Designing an antibody Fv against a Hyphomonas PilZ domain

The binder covers a surface of strands and adjoining loops on a PilZ domain-containing protein from Hyphomonas. An exposed tryptophan and cysteine lie there among arginines and glutamates. Nothing here was measured: all structures and outcomes are computed predictions.

Target: MTTMNRRGRRTQLAETGLIRIGLFRKLQCEIRDVSPGGARIVIPEGAELPEEFRMRLPHFKTPRHCIRRWQCGSETGVEFKQD

Starting design: VH: EVQLQESGPSLVKPSQTLSLTCSVTGDSVTNNPWSWIRKFPGNKLEYMGYISSKGKTGYHPSLKSRISITRDTSKNQYYLQLNSVTTEDTATYYCARINEPYWGQGTSVTVSS VL: DIVLTQSPATLSVTPGDSVSLSCRASQSISSSLHWYQQKSHESPRLLIKYGSTLESGIPSRFSGSGSGTDFTLSINSVETEDFGMYFCQQIKGTPFTFGGGTKLEIK

Co-folded model of the target and the binder:
């Protein structure tokens, strides 16, 4: 008997990020992975991201400054800009 | 290490369907978006389309009526189908990962009677 | 679609020459551009990612510059193994179009 419950739980949970675009628009995204240098995220279908934007991630106190590196449909790779 | 390998027939008759397989090792077809690209005689590259980590597809507009990209997650493979081929579809076909690019070795396909 | 125009189409040089290859995008792609080398019967080899980042294992005589619409691949002191085709690819958004290529050949 394998411990299948741990794998099933991990695949069901995705962390949510919050992107700010301009003064009035916020966009929720799914965070696929995160590293110190960047993240891969899924945005709502049909959405367009600016070249630079701020994104609030779980586990970070302040929003991260992101540079849009690539976008493939709703999947987007971003780099985190350093100070 | 991520490796991609194309496989399928090297010769297809006009009006038939070209079917190719990309076998992926070192990564999962559900972890990244994956693409098909072809190189025509004369050294011109054409981006054909992709399948996303969530299984959504996007196709080059010139191919949209004839192309299908699918996957089998249990085999860790994704596939190209190109319907109603003509001699203009003769090319070397590549599978490639989009994020942090890795390319297969390519497979040469000739469309001829 | 974003069109990438590469120039020149062919560049004939002697080993030891330093050269620059141009890629121009029809609209801004920021720095979302890759440069590839492709020799006969091989798959494309990534040289430069995101406009200017040298891929691991690529000789330092290769460099990339530019952003927005104008990009340059530079080869300082061309070596005999550098002859072949060079392509740019935009990865800002799908379709991830390629330039028409520059053939680097021996004079």
């Amino acid at each position: 008997m394998t411990t299948m419950n741990r794998r099933g739980r991990r695949t069901q949970l995705a962390e949510t990020g919050l992107i700010r675009i301009g003064l009035f628009r916020k966009l929720q995204c799914e965070i696929r992975d995160v590293s110190p240098g960047g993240a891969r995220i899924v945005i709502p279908e049909g959405a367009e991201l600016p070249e630079e934007f701020r994104m609030r991630l779980p586990h970070f106190k302040t929003p991260r400054h992101c540079i849009r590196r690539w976008q493939c449909g709703s999947e987007t790779g971003v780099e985190f800009k350093q100070d | 290490e991520v490796q991609l390998q194309e496989s399928g027939p090297s010769l297809v008759k006009p009006s038939q369907t070209l079917s190719l397989t990309c076998s992926v090792t070192g990564d999962s077809v559900t972890n990244n978006p994956w693409s098909w690209i072809r190189k025509f005689p004369g050294n011109k590259l054409e981006y054909m389309g992709y399948i996303s980590s969530k299984g959504k597809t996007g196709y080059h507009p010139s191919l949209k009526s004839r192309i299908s990209i699918t996957r089998d997650t249990s085999k860790n493979q994704y596939y190209l189908q190109l319907n109603s081929v003509t001699t203009e579809d003769t090319a070397t076909y590549y599978c490639a990962r989009i994020n942090e690019p890795y390319w297969g070795q390519g497979t040469s396909v000739t469309v001829s009677s | 679609d974003i069109v990438l125009t590469q120039s020149p189409a062919t560049l004939s040089v002697t080993p030891g020459d330093s050269v620059s290859l141009s890629c121009r995008a029809s609209q801004s792609i920021s720095s979302s551009l890759h440069w590839y080398q492709q020799k006969s019967h091989e798959s494309p080899r990534l040289l430069i990612k995101y406009g200017s980042t040298l891929e691991s294992g690529i000789p330092s005589r290769f460099s990339g510059s530019g952003s927005g619409t104008d990009f340059t691949l530079s080869i300082n002191s061309v070596e005999t193994e550098d002859f072949g085709m060079y392509f740019c690819q935009q990865i800002k958004g799908t379709p991830f179009t390629f330039g028409g290529g520059t053939k680097l050949e021996i004079k």

Binder residues carry H: for the heavy chain or L: for the light chain, and target residues have no prefix. Numbering is sequential along each chain. Each candidate is made from, and compared with, the reference, meaning the best design so far.

L:F96, in CDR-L3, rests against Q71 and C72. What does the larger ring of L:F96W do?

Prediction: The candidate ranks lower and has no reliable pose. Tryptophan may be hard to accommodate in this version of the interface, though no contacts are available to show why.

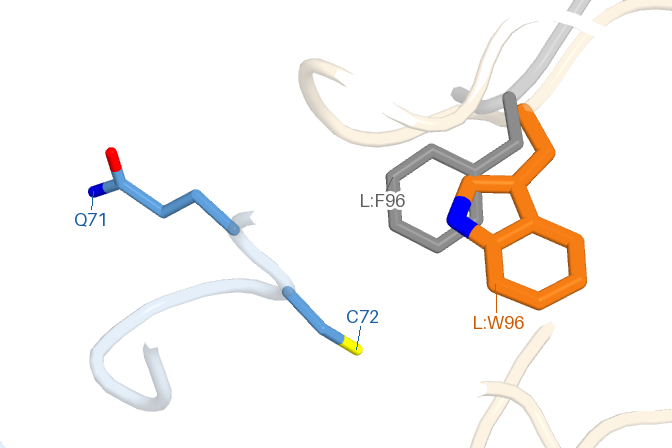
L:F96W beside Q71 and C72, with the old side chain gray, the new one orange and target residues blue. These views use one predicted model apiece and draw its polar contacts as dashes; the description keeps to bonds found in a majority of the models.

L:G93, in the same loop, only grazes Q71. How does L:G93I compare?

Prediction: The ranking is essentially unchanged, so the reference stays. Isoleucine also just brushes Q71, suggesting that the added bulk finds little to pack against.

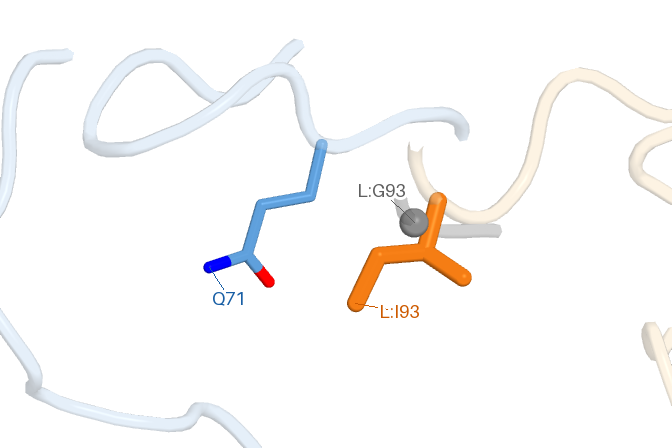
L:G93I beside Q71.

H:N32 skims R40 and E75, and H:Y50 packs against C72. L:K92 lies against the like-charged R68 and hydrogen-bonds through its backbone to R68 and Q71. What follows from H:N32K/H:Y50I/L:K92M?

Prediction: The modelled interface deteriorates sharply, and the binder's placement is uncertain. A new positive charge near R40 or the lost ring over C72 could be responsible, but the edits cannot be separated.

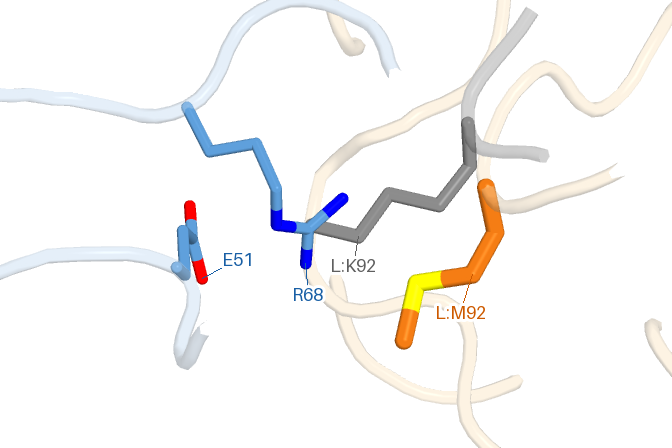
L:K92M with E51 and R68.

The backbone of H:N31 hydrogen-bonds to R40, H:S53 bonds to E75 through both side chain and backbone, and L:S28 has no steady contact. How does H:N31Q/H:S53N/L:S28H fare?

Prediction: It ranks far lower, with no dependable pose. Longer side chains may disturb the close polar fit around R40 and E75, although no single edit can be blamed.

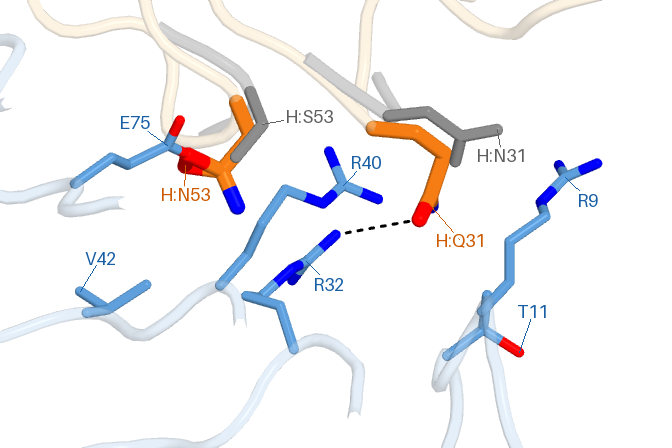
H:S53N and H:N31Q near R32, R40, V42 and E75.

H:Y50, in CDR-H2, packs against C72. Does removing its hydroxyl with H:Y50F matter?

Prediction: The candidate ranks about level with the reference, which is retained. Phenylalanine still covers C72, and L:Y50 gains contact with W70. The ring appears sufficient here.

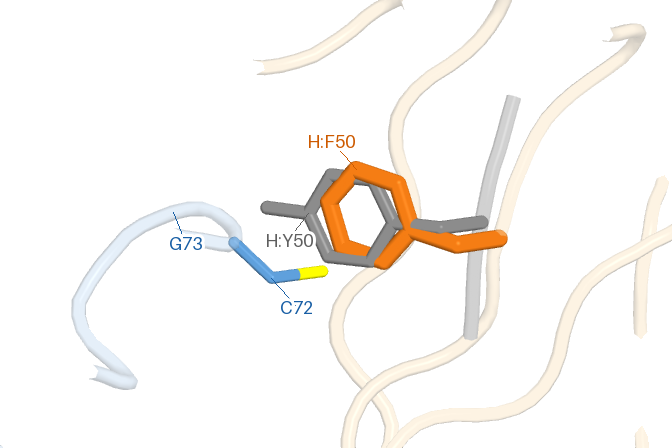
H:Y50F with C72 and G73.

H:N31Q/H:Y50F/H:S53R alters the residues that touch R40, C72 and E75, respectively. What is the combined effect?

Prediction: The ranking falls steeply, and no trustworthy pose emerges. Since H:Y50F alone is neutral, suspicion falls on the other two edits. Arginine could pair with E75, but it is long and would bring positive charge near R32 and R40.

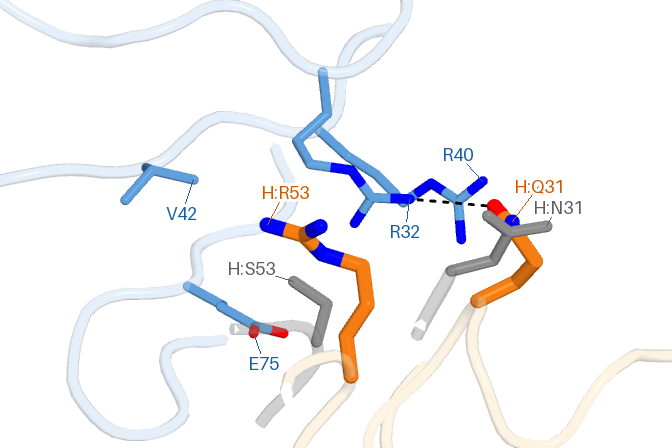
H:S53R and H:N31Q with R32, R40, V42 and E75.

H:Y50V/L:S31L replaces the ring over C72 and a serine that barely reaches R69. Where does this candidate rank?

Prediction: Lower, and its position on the target is unresolved. Valine may be too short to cover C72 as tyrosine and phenylalanine do, though the leucine could also contribute.

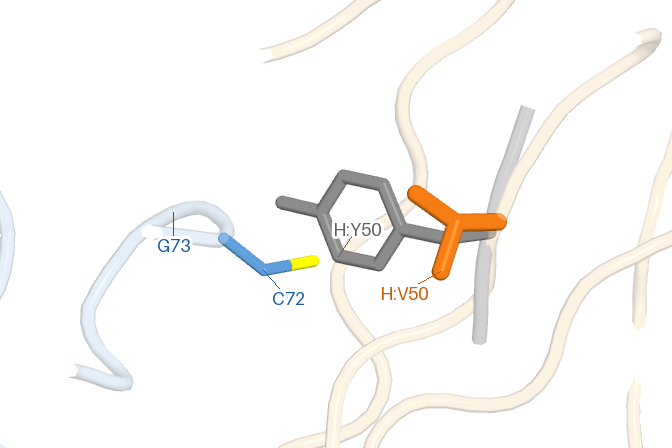
H:Y50V with C72 and G73.

L:K92 makes backbone hydrogen bonds to R68 and Q71 while holding its positive charge close to R68. What happens with L:K92Y?

Prediction: The modelled interface improves, and this candidate becomes the reference. Tyrosine keeps both backbone bonds and packs against E51 as well as R68. L:S28 gains a hydrogen bond to E51, and L:S32 one to the R68 backbone. The likely benefit is that a repulsive charge gives way to a ring that can lie along the arginine.

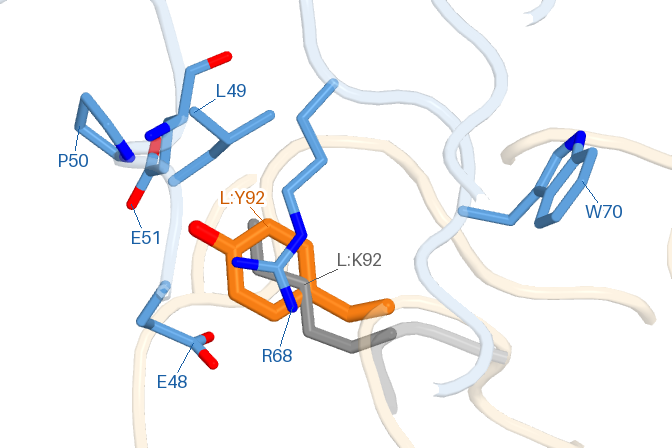
L:K92Y among E48, L49, P50, E51, R68 and W70.

In this reference, H:I98 of CDR-H3 has no steady target contact, and L:S28 of CDR-L1 hydrogen-bonds to E51. What does H:I98V/L:S28R bring?

Prediction: The candidate ranks higher, and both edits are carried forward. L:R28 packs against E51 and forms a salt bridge with it, while H:V98 settles against W70 and C72. H:N32 also gains a hydrogen bond to R40, and L:Y50 packs against W70. Charge pairing and closer packing are both plausible causes, and neither is isolated.

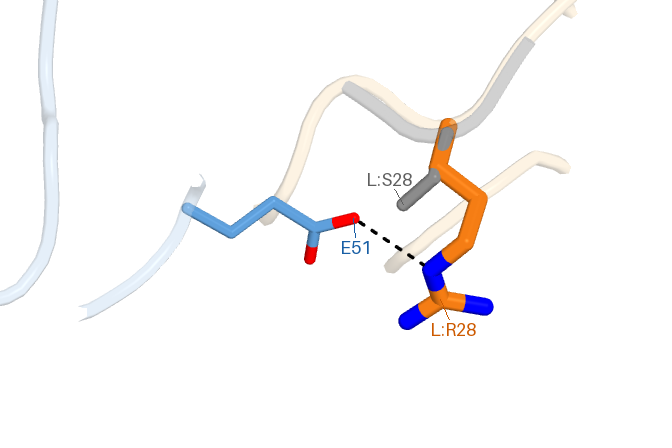
L:S28R with E51.

H:K54, in CDR-H2, forms a salt bridge with E30 and packs against V42, but sits near the like-charged R32. L:S30 rests against E51. How does H:K54I/L:S30G compare?

Prediction: There is no appreciable change, and the reference stands. Isoleucine keeps the V42 contact, while glycine hardly touches E51. R40 trades its hydrogen bond with H:N32 for one with H:S53, and H:V98 loses C72. Shedding both an attraction and a repulsion may roughly cancel out.

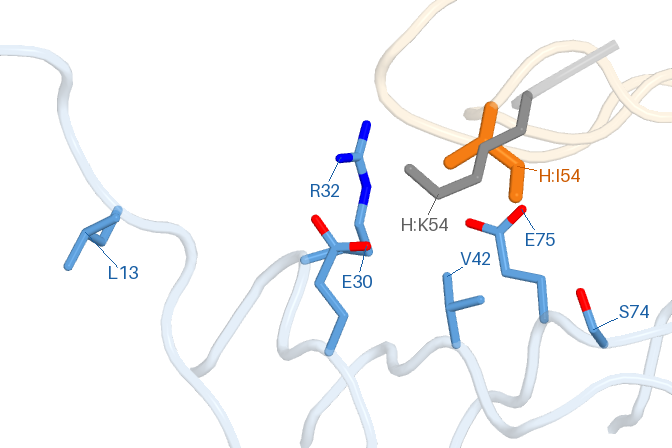
H:K54I near E30, R32, V42 and E75.

L:S30 packs against E51, and L:Y92 against E51 and R68, with backbone bonds to R68 and Q71. What comes of L:S30Q/L:Y92V?

Prediction: The modelled interface deteriorates. Valine keeps only the backbone bond to Q71, and glutamine merely brushes E51, E52 and R68. Also lost are the L:R28 packing on E51, the L:S32 bond to R68 and the H:N32 bond to R40. Valine probably cannot span E51 and R68 as the ring does, though glutamine may share the cost.

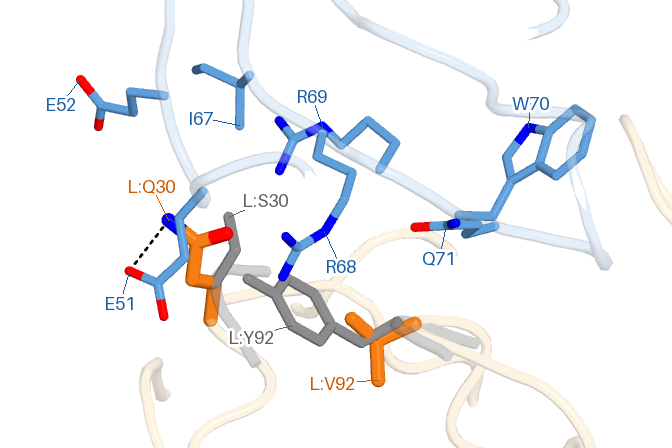
L:Y92V and L:S30Q near E51, E52, R68 and Q71.

H:Y50 now packs against C72 and hydrogen-bonds to the G73 backbone, and H:S53 bonds to R32 and E75. L:I91 rests on W70 and makes a backbone bond to Q71. What is expected of H:Y50V/H:S53H/L:I91G?

Prediction: It ranks far below the reference and cannot be placed with confidence. The edits strip packing from W70 and C72 and put a bulky ring at a close polar contact, any of which could hurt.

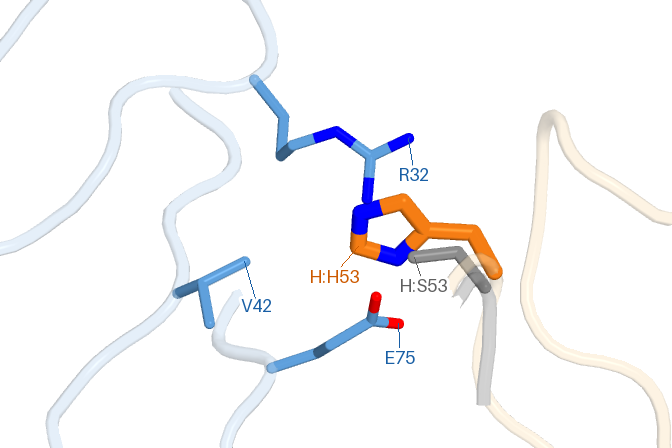
H:S53H, laid onto the reference's pose, with R32, V42 and E75.

H:K54 still lies among E30, R32 and V42, L:Y92 against E51 and R68, and L:F96 against Q71 and C72. What does H:K54I/L:Y92W/L:F96W do?

Prediction: This candidate ranks higher and becomes the reference. H:I54 packs against R32 and V42. L:W92 keeps the E51 and R68 contacts but loses the backbone bond to Q71. L:W96 covers W70, Q71 and C72 and hydrogen-bonds to the Q71 backbone, as phenylalanine's ring cannot.

Nearby, H:S53 replaces H:N32 in bonding to R40, and L:T94 replaces H:Y50 in bonding to G73, against which H:Y50 now packs. L:R28 loses its packing on E51 but keeps the salt bridge. No edit can take sole credit. L:F96W alone ranks lower in the starting design, so its effect may depend on the surrounding residues.

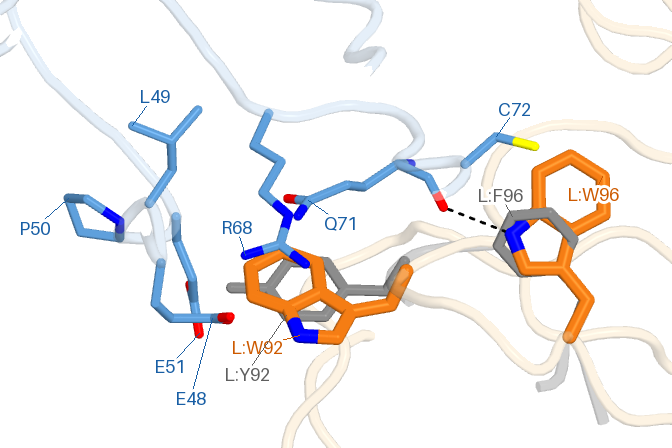
L:Y92W and L:F96W with E51, R68, Q71 and C72.

L:S32, in CDR-L1, hydrogen-bonds to the R69 backbone. How does L:S32D fare beside this arginine-rich strand?

Prediction: The modelled interface deteriorates severely, leaving no credible pose. Serine's partner is the backbone, rather than the charged side chain. Aspartate lacks the hydroxyl donor and may bury a charge where it cannot pair.

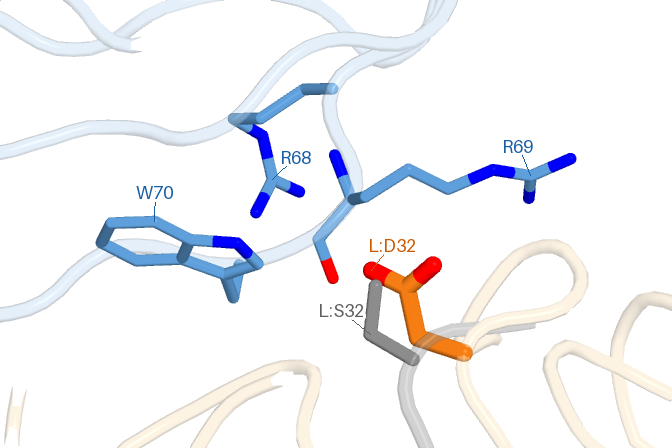
L:S32D with R68, R69 and W70.

L:T94, in CDR-L3, packs against C72 and hydrogen-bonds to the G73 backbone. What is the effect of the similarly shaped L:T94V?

Prediction: The ranking drops, and the reference is kept. Valine still touches C72, but the G73 bond disappears, as does the packing of H:Y50 against G73. The threonine hydroxyl is probably what matters.

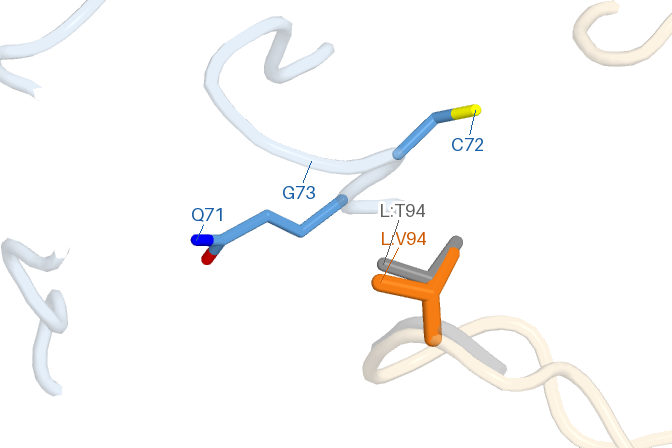
L:T94V with Q71, C72 and G73.

The best design overall differs from the start by H:K54I/H:I98V/L:S28R/L:K92W/L:F96W. It ranks far higher than the starting design, and its interface is predicted with confidence.

Its sequence: VH: EVQLQESGPSLVKPSQTLSLTCSVTGDSVTNNPWSWIRKFPGNKLEYMGYISSIGKTGYHPSLKSRISITRDTSKNQYYLQLNSVTTEDTATYYCARVNEPYWGQGTSVTVSS VL: DIVLTQSPATLSVTPGDSVSLSCRASQRISSSLHWYQQKSHESPRLLIKYGSTLESGIPSRFSGSGSGTDFTLSINSVETEDFGMYFCQQIWGTPWTFGGGTKLEIK

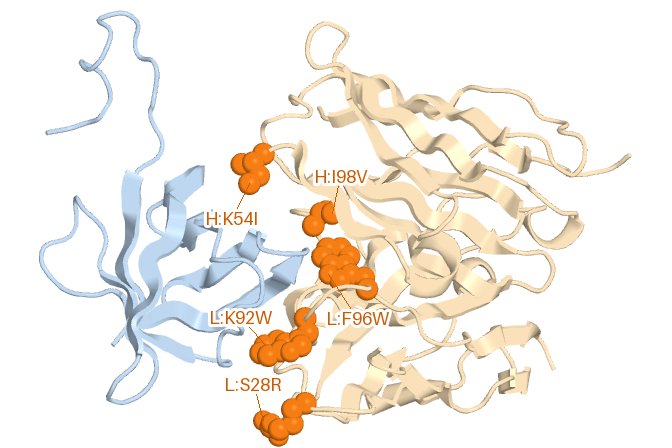
The whole final complex, with the target pale blue, the binder pale orange and side chains that differ from the start as orange spheres.

The predictions favor nonpolar cover for W70 and C72, supplied by H:P33, H:V98, L:I91 and aromatic rings at H:50 and L:96, with H:N99 hydrogen-bonding to W70. Tryptophan at L:96 is favored only in combination with other edits. R68 and E51 suit an aromatic ring at L:92. At the edges, L:R28 pairs with E51, H:K56 pairs with E45, and H:I54 lies against R32 and V42.

Small hydroxyl-bearing residues are favored at L:S32 and L:T94, facing the backbones of R69 and G73, and at H:S53, facing R40 and E75. The models argue against aspartate at L:32, valine at L:94 and lysine beside R68. Enlarging H:N31 or H:S53, or removing the ring at H:50 or L:92, also looks unfavorable, though that evidence comes only from combined edits.